The target was a DUF3168 domain-containing protein.

Target sequence: MTFDEIRIAIESRMVAWDGVPVAYDGAPNGPSVDTAIANQEPWVRLTIQHGDSFVAGLGSEPCVRRPGLIMCQVFTKDNQGSRQAYQIADSLAAHLQFWRTGHLETLASSVQRVGPSEGNYQLNVTTPFRVG

Starting binder sequence: SAERRRQKRKLREFLRRVKNSPLAQRFREALAENRSAEAKELAKEMLRQMMREGIDIVVLYSEYASEEEARSFGRFTPEILVRLLERALEAA

Here is the predicted structure of the unmutated complex.
């Protein structure tokens, strides 16, 4: 899989997610994310982080392994506790972990608490992947 | 490759089965009446069905994306999904 094919696979998986509005890192927010921000409703930012690619096997055509991380930043309204954010994190984990498509496989999701930040309560949901 | 050909067959079989289904009929009706939000939700449901059947969505994109969509820096969006499925169902 090329890096662009990995992007398409992960982004389409997020389109299939029946959750809150999703913004993509490096692109303008869409209307649903803009509305969620304006109304202090939950939303998520998707970022794909690639690790270093490496060669597995030394045959005439080397196999390339591509590790990476699906980063979902979950934003909920500040000063309401964390329950909604953890419920969204559970939904993301159930959707993203132990998923396989083509040569891409995901592993167990993890949650990192960021807490209050710029008027939001934030969790990060990270889902490791490997390609190859 | 053999895997790419197998995935294309799976996609074609899915499209052939679905094109006359109530889901695809409602999708085409929503498009014809410019009911964009409904068309997006119906397209997402078809996407979920393809994923449940193990169809590689990269193959849907490679087979049906326009040259402009392939060149854009746009993300994979519900709007792109709608256009892909419209073309794919028409071709089926």
């Amino acid at each position: 899989m090329t890096f662009d094919e990995i992007r398409i696979a992960i982004e389409s998986r997020m389109v299939a997610w029946d959750g809150v509005p999703v913004a993509y890192d490096g692109a303008p927010n869409g209307p649903s994310v803009d509305t969620a921000i304006a109304n202090q409703e939950p939303w998520v930012r998707l970022t794909i982080q690639h690790g270093d690619s490496f060669v597995a096997g030394l045959g005439s055509e080397p196999c390339v392994r591509r590790p990476g991380l699906i980063m979902c930043q979950v934003f909920t309204k500040d000063n309401q506790g964390s329950r909604q954010a953890y419920q969204i994190a559970d939904s993301l984990a159930a959707h993203l972990q132990f998923w396989r498509t083509g040569h891409l496989e995901t592993l167990a999701s993890s949650v990192q608490r960021v807490g209050p930040s710029e008027g939001n309560y934030q969790l990060n949901v990270t889902t490791p992947f490997r390609v190859g | 490759s053999a895997e790419r050909r197998r995935q294309k067959r799976k996609l074609r079989e899915f499209l052939r089965r679905v094109k006359n289904s109530p889901l695809a009929q409602r999708f085409r009706e929503a498009l014809a009446e410019n009911r964009s939000a409904e068309a997006k939700e119906l397209a997402k449901e078809m996407l979920r069905q393809m994923m449940r059947e193990g169809i590689d969505i990269v193959v849907l994109y490679s087979e049906y994306a326009s040259e402009e969509e392939a060149r854009s820096f746009g993300r994979f969006t519900p709007e792109i999904l709608v256009r892909l499925l419209e073309r794919a169902l028409e071709a089926a």

Every structure and outcome below was predicted by computation, and none was measured at the bench.

Within the binder, L60F greatly increased predicted affinity for the target. Position 60 lay in the binder's fourth helix, and neither leucine nor phenylalanine made steady contact with the target, so the contacts did not explain the gain. The larger ring may have improved the binder's own packing. This mutant became the parent sequence.

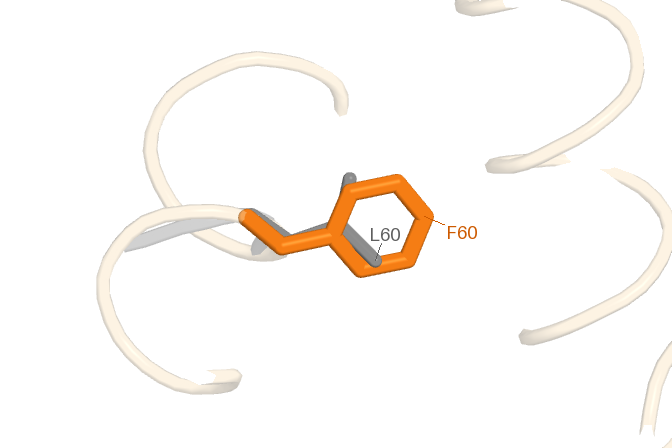
L60F, with no target residue near enough to draw; close-ups show the old side chain in gray, the new in orange and target residues in blue. Dashes in these pictures mark polar contacts in a single prediction; only those that persist from model to model count as bonds in the text.

Carrying R75H, the binder formed a stronger predicted interaction than the parent sequence. In a binder loop, R75 had made a salt bridge with target E11 but also sat close to the positively charged target R7. Histidine hydrogen-bonded to E11 and kept both the packing against E11 and Y24 and the hydrogen bond to the D25 backbone. Relief of charge repulsion probably helped. The edit was kept.

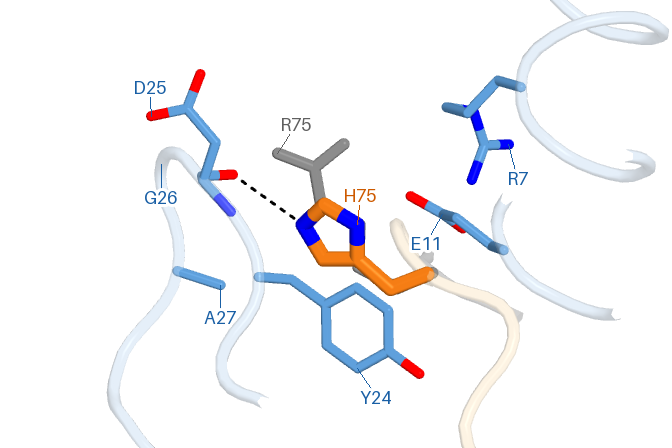
R75H with target R7, E11, Y24, D25, G26 and A27.

In the model, V58N appeared to leave the binder no better or worse at binding. The valine, in the fourth helix, had rested against target E5, I8 and A9. Asparagine gave up A9 but added a hydrogen bond to the E5 backbone, apparently an even trade. The parent sequence was unchanged.

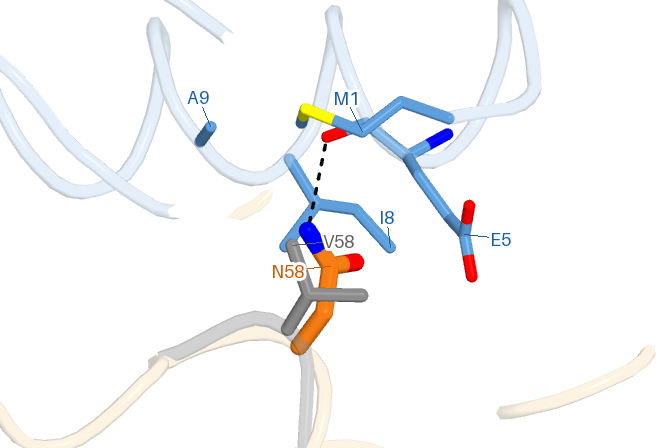
V58N with target M1, E5, I8 and A9.

Under L47F+F76W, the interface was predicted to become much weaker. L47, in the binder's third helix, had covered target V15 and A16, while loop residue F76 had lain against I8, E11, S12 and V15, with backbone hydrogen bonds to E11 and Y24. The mutant could not be placed reliably on the target. Enlarging neighboring interface side chains may have crowded the site, but neither edit could be blamed alone. Both were dropped.

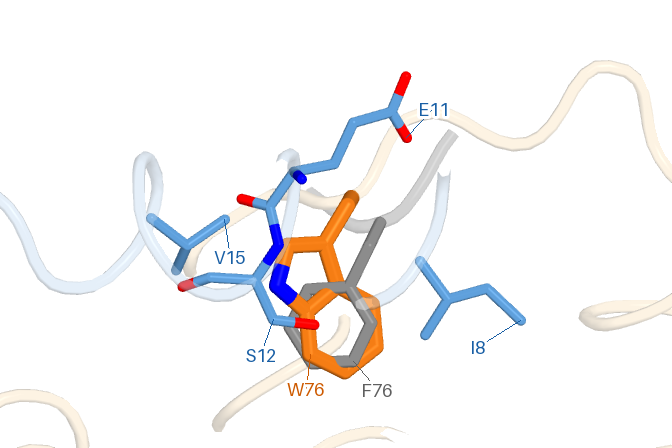
F76W with target I8, E11, S12 and V15.

The computed result for L47E was a large loss of binding. Glutamate touched target S12 and A16 and hydrogen-bonded to the A16 backbone, but it left V15, and binder M51 came off S12. The new bond probably could not repay the cost of putting a charge where leucine had covered a nonpolar patch. L47 stayed.

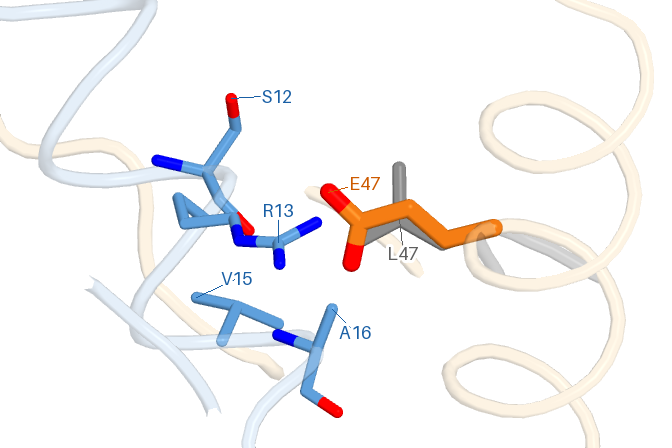
L47E with target S12, R13, V15 and A16.

Introduced into the parent sequence, H75Y produced a steep loss in predicted binding. Tyrosine lay against target A27 and gave up histidine's contacts with E11, Y24 and D25. Binder P78 reached Y24, but the backbone bond from binder F76 to Y24 disappeared. The longer ring seemed unable to make the hydrogen bonds that had anchored this loop, and it was discarded.

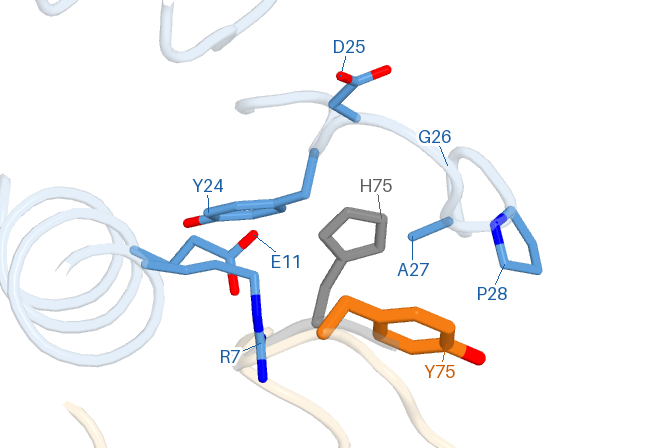
H75Y with target R7, E11, Y24, D25, G26, A27 and P28.

T77P sharply decreased the binder's predicted affinity. The loop threonine had leaned on target Y24, whereas proline made no lasting contact. The effect spread along the loop: binder G74 lost its backbone bond to target R7, and binder H75 let go of E11 and touched A27. Proline's constrained backbone likely forced the loop into a less suitable shape. T77 was retained.

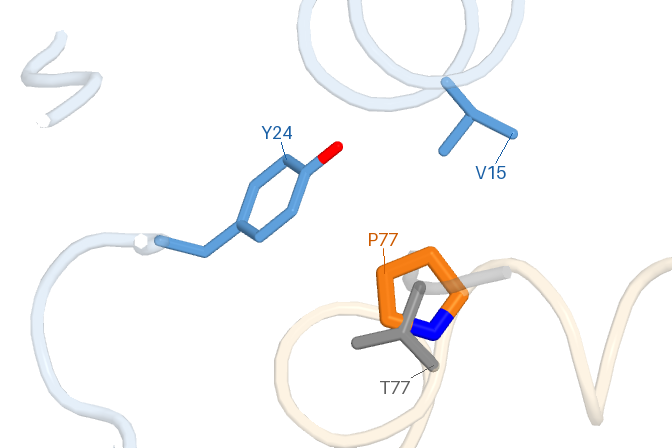
T77P with target V15 and Y24.

With G74P+I80L, the modelled interaction was stronger than that of the parent sequence. Proline preserved the backbone hydrogen bond from loop position 74 to target R7, and position 80, in the sixth helix, had no steady target contact with either residue. A stiffer loop or better internal packing might have helped, but the contacts showed no cause and the edits were not tested separately. Both entered the parent sequence.

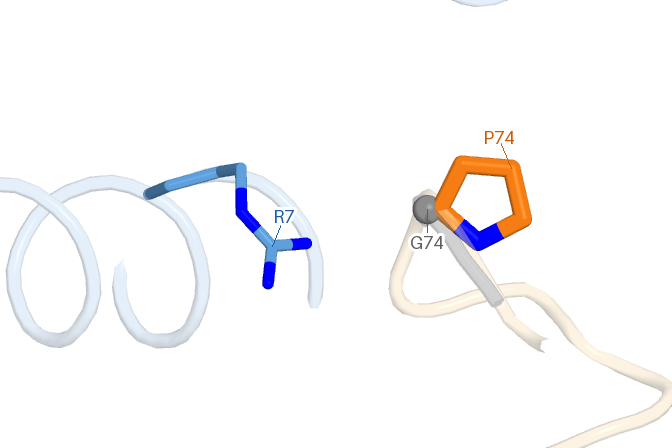
G74P with target R7.

L47M+F76S appeared to leave the modelled binder far worse at binding. Methionine held target V15 but not A16. Serine only grazed E11 and V15, without the packing and backbone bonds of F76. Binder T77 also left Y24, and binder H75 picked up A27. Removing the ring plausibly undermined the loop, though L47M may have contributed. Neither edit was kept.

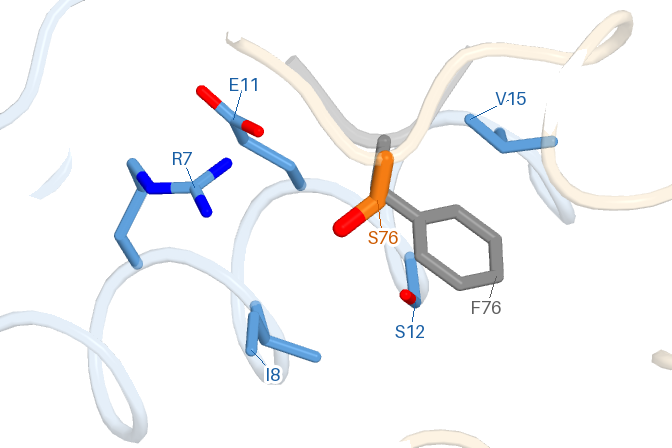
F76S with target R7, I8, E11, S12 and V15.

Under L47N, the predicted interface weakened. Asparagine hydrogen-bonded to the target S12 backbone but abandoned V15 and A16, while binder F76 gained contact with I8. As with glutamate, a polar bond seemed a poor substitute for leucine's nonpolar cover. The mutant was set aside.

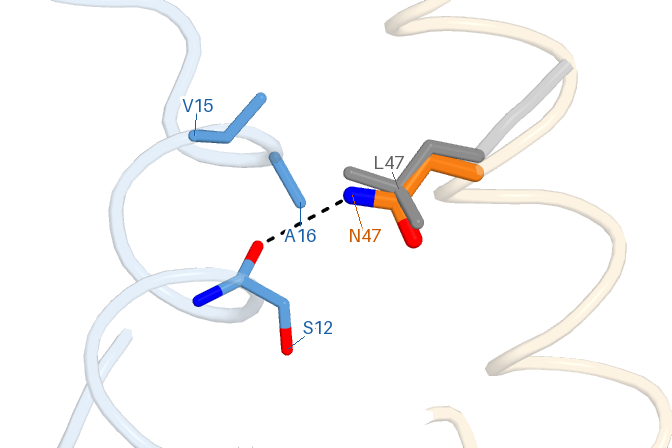
L47N with target S12, V15 and A16.

The binding prediction for V58P was essentially no change. In this parent sequence, valine touched target E5 and A9. Proline kept both and added I8, which binder F76 now reached as well. The extra packing brought no net benefit, suggesting that this position was tolerant of different small side chains. V58 remained.

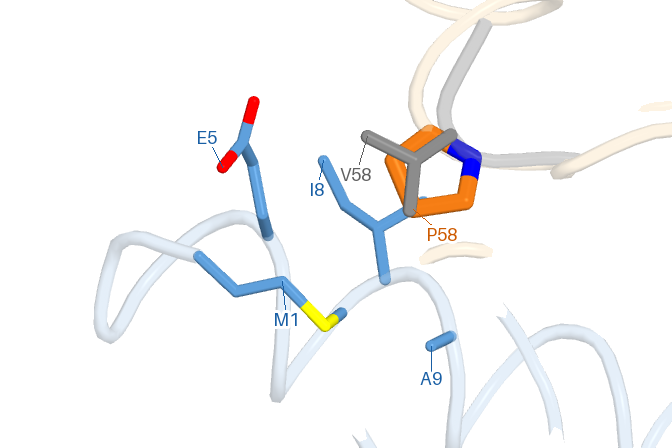
V58P with target M1, E5, I8 and A9.

Introducing F76W+L81V produced a large loss in computed binding. F76 had held target E11, S12 and Y24, whereas L81, in the sixth helix, had only brushed V15. No trustworthy bound arrangement emerged for the mutant. Tryptophan may have fitted poorly, or the shorter valine may have loosened the binder's packing, and the two could not be told apart. Both were rejected.

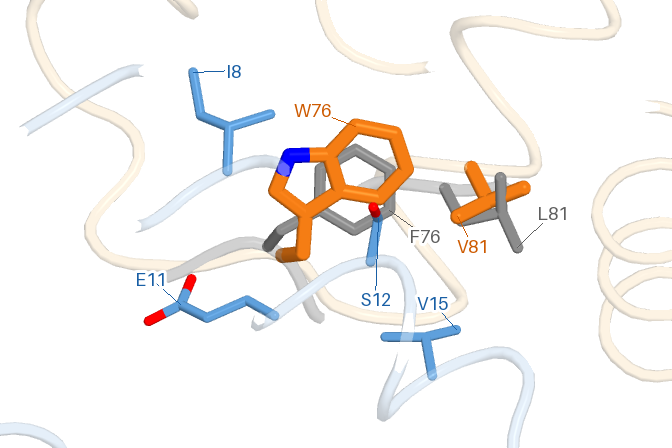
F76W+L81V with target I8, E11, S12 and V15.

Within the binder, V58N+E90A did not appreciably alter predicted affinity. Asparagine again bonded to the target E5 backbone and packed against E5 and I8, leaving A9. Position 90, late in the sixth helix, stayed clear of the target before and after. The result agreed with V58N alone, and neither edit was adopted.

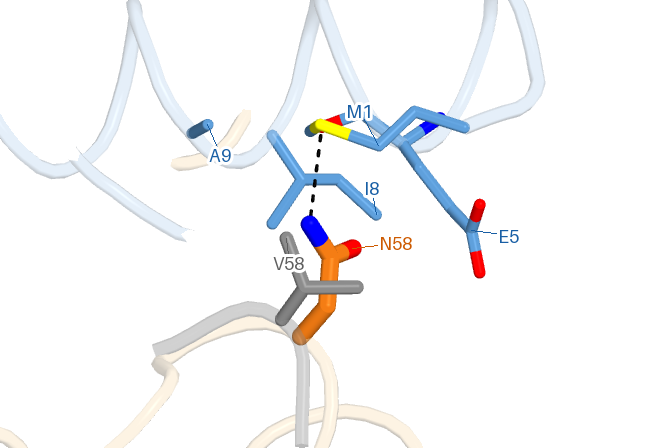
V58N with target M1, E5, I8 and A9.

Carrying M51F+T77V, the binder formed a predicted interaction that about matched the parent sequence's. In the third helix, phenylalanine kept methionine's contacts with target S12, R13 and A16 and extended to W99. Valine, similar in shape to threonine, still rested on Y24, although binder F76 lost its backbone bond to that residue. The edits may each have been neutral or may have offset one another. The parent sequence stood.

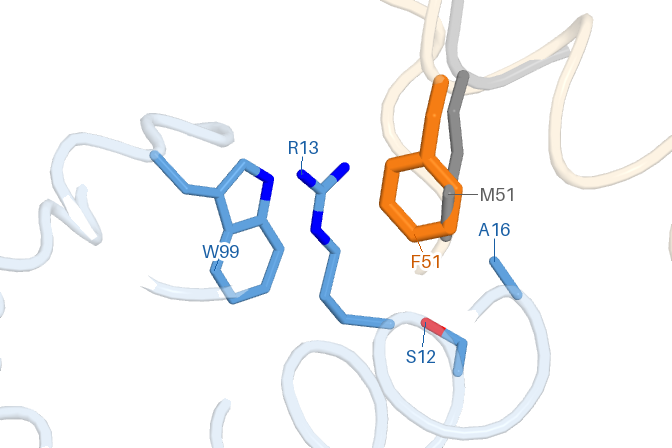
M51F with target S12, R13, A16 and W99.

In the model, R48Q left binding about where it had been. Like arginine, glutamine at this third-helix position packed against target A16 and hydrogen-bonded to its backbone. It also bonded to target D18, while binder K44 gained contact with A16 and a salt bridge to D18. These polar additions may have been too exposed to water to add much. The edit was not carried forward.

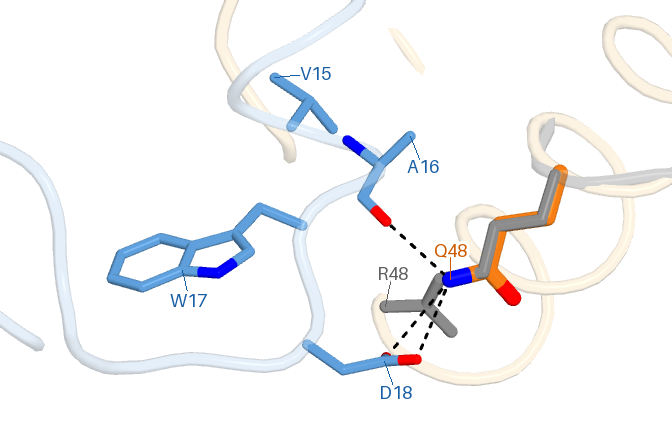
R48Q with target V15, A16, W17 and D18.

Under M51F+F76W, the interface was expected to become weaker. F51 again reached target W99. Tryptophan lay against I8, E11 and S12 and kept the backbone bond to E11, but not the one to Y24. Elsewhere, binder K44 left V15, V58 left A9, and P74 lost its bond to R7. Since M51F had appeared in a neutral mutant and every F76W mutant had lost ground, tryptophan's bulk was the likelier cause, though it was never tested alone. Both edits were dropped.

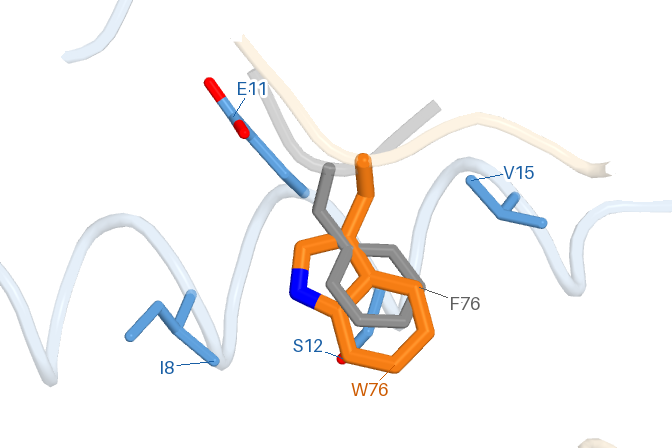
F76W with target I8, E11, S12 and V15.

The computed result for K44Y was a major loss of binding. Tyrosine touched target V15 just as the third-helix lysine had, but the binder shifted on the target and its F76 lost the backbone bond to Y24. A rigid ring may not have fitted where a flexible chain had. K44 was kept.

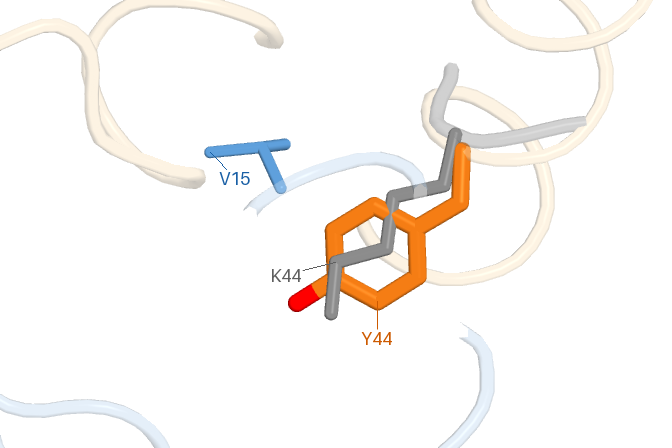
K44Y with target V15.

Introduced into the parent sequence, K44D+H75F produced a severe loss in predicted binding. K44 had packed against target V15, and H75 had hydrogen-bonded to E11 and the D25 backbone. The mutant's placement was too uncertain to assign new contacts. Phenylalanine's side chain could not form those bonds, and aspartate brought a short, negative group toward V15 and D18, so either edit could have been responsible. Neither was retained.

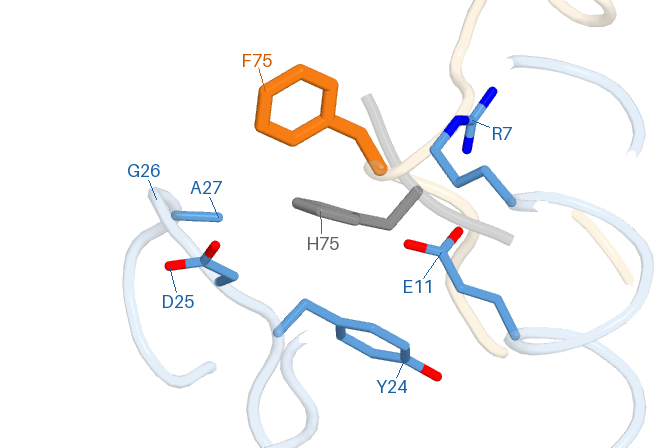
H75F, laid onto the earlier design's pose, with target R7, E11, Y24, D25, G26 and A27.

L47Y decreased the binder's predicted affinity. Tyrosine hydrogen-bonded to target S12 and packed against S12 and A16, but lost V15. Binder F76 gained I8, while M51 came off S12 and R13 and V58 came off A9. The large ring seemed to displace its neighbors while failing, like glutamate and asparagine, to cover V15. The parent sequence was unchanged.

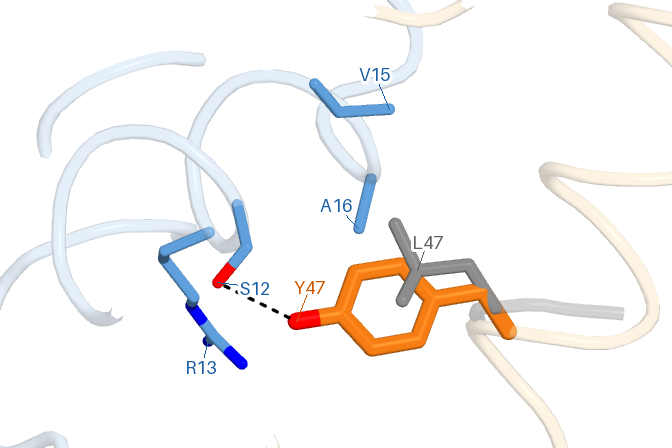
L47Y with target S12, R13, V15 and A16.

The best design overall carried L60F+G74P+R75H+I80L. It had a confidently modelled interface and was predicted to bind far better than the starting binder.

Final sequence: SAERRRQKRKLREFLRRVKNSPLAQRFREALAENRSAEAKELAKEMLRQMMREGIDIVVFYSEYASEEEARSFPHFTPELLVRLLERALEAA

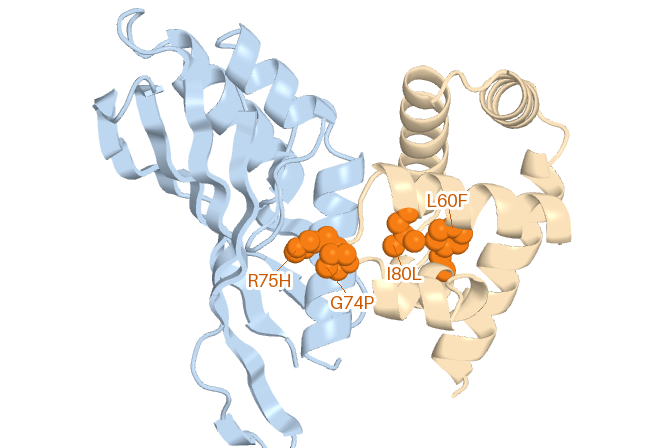
The final complex, with the target in pale blue, the binder in pale orange and side chains differing from the start as orange spheres.

The predictions favored a binder that covered the target helix from E5 to A16 and held a loop against R7, E11, Y24 and D25. On the binder's third helix, they favored leucine at 47 over target V15 and A16, rather than a charged, polar or bulky residue, and flexible lysine over tyrosine at 44. Position 48 accepted arginine or glutamine bonding to the A16 backbone, and 51 took methionine or, in a paired edit, phenylalanine. Binder I57, Y61 and P78 added packing on target S12, I8 and V15, respectively, but were not varied. Position 58 tolerated valine, asparagine or proline.

In the binder's loop, the predictions favored histidine at 75, which bonded to target E11 and D25 without arginine's charge beside R7, along with phenylalanine at 76 and a threonine-like side chain at 77. They argued against tyrosine at 75, proline at 77 and, on paired edits only, phenylalanine at 75 and tryptophan or serine at 76. They also favored F60 and the P74 and L80 pair, which added no target contacts, whereas extra contacts elsewhere often brought no predicted gain.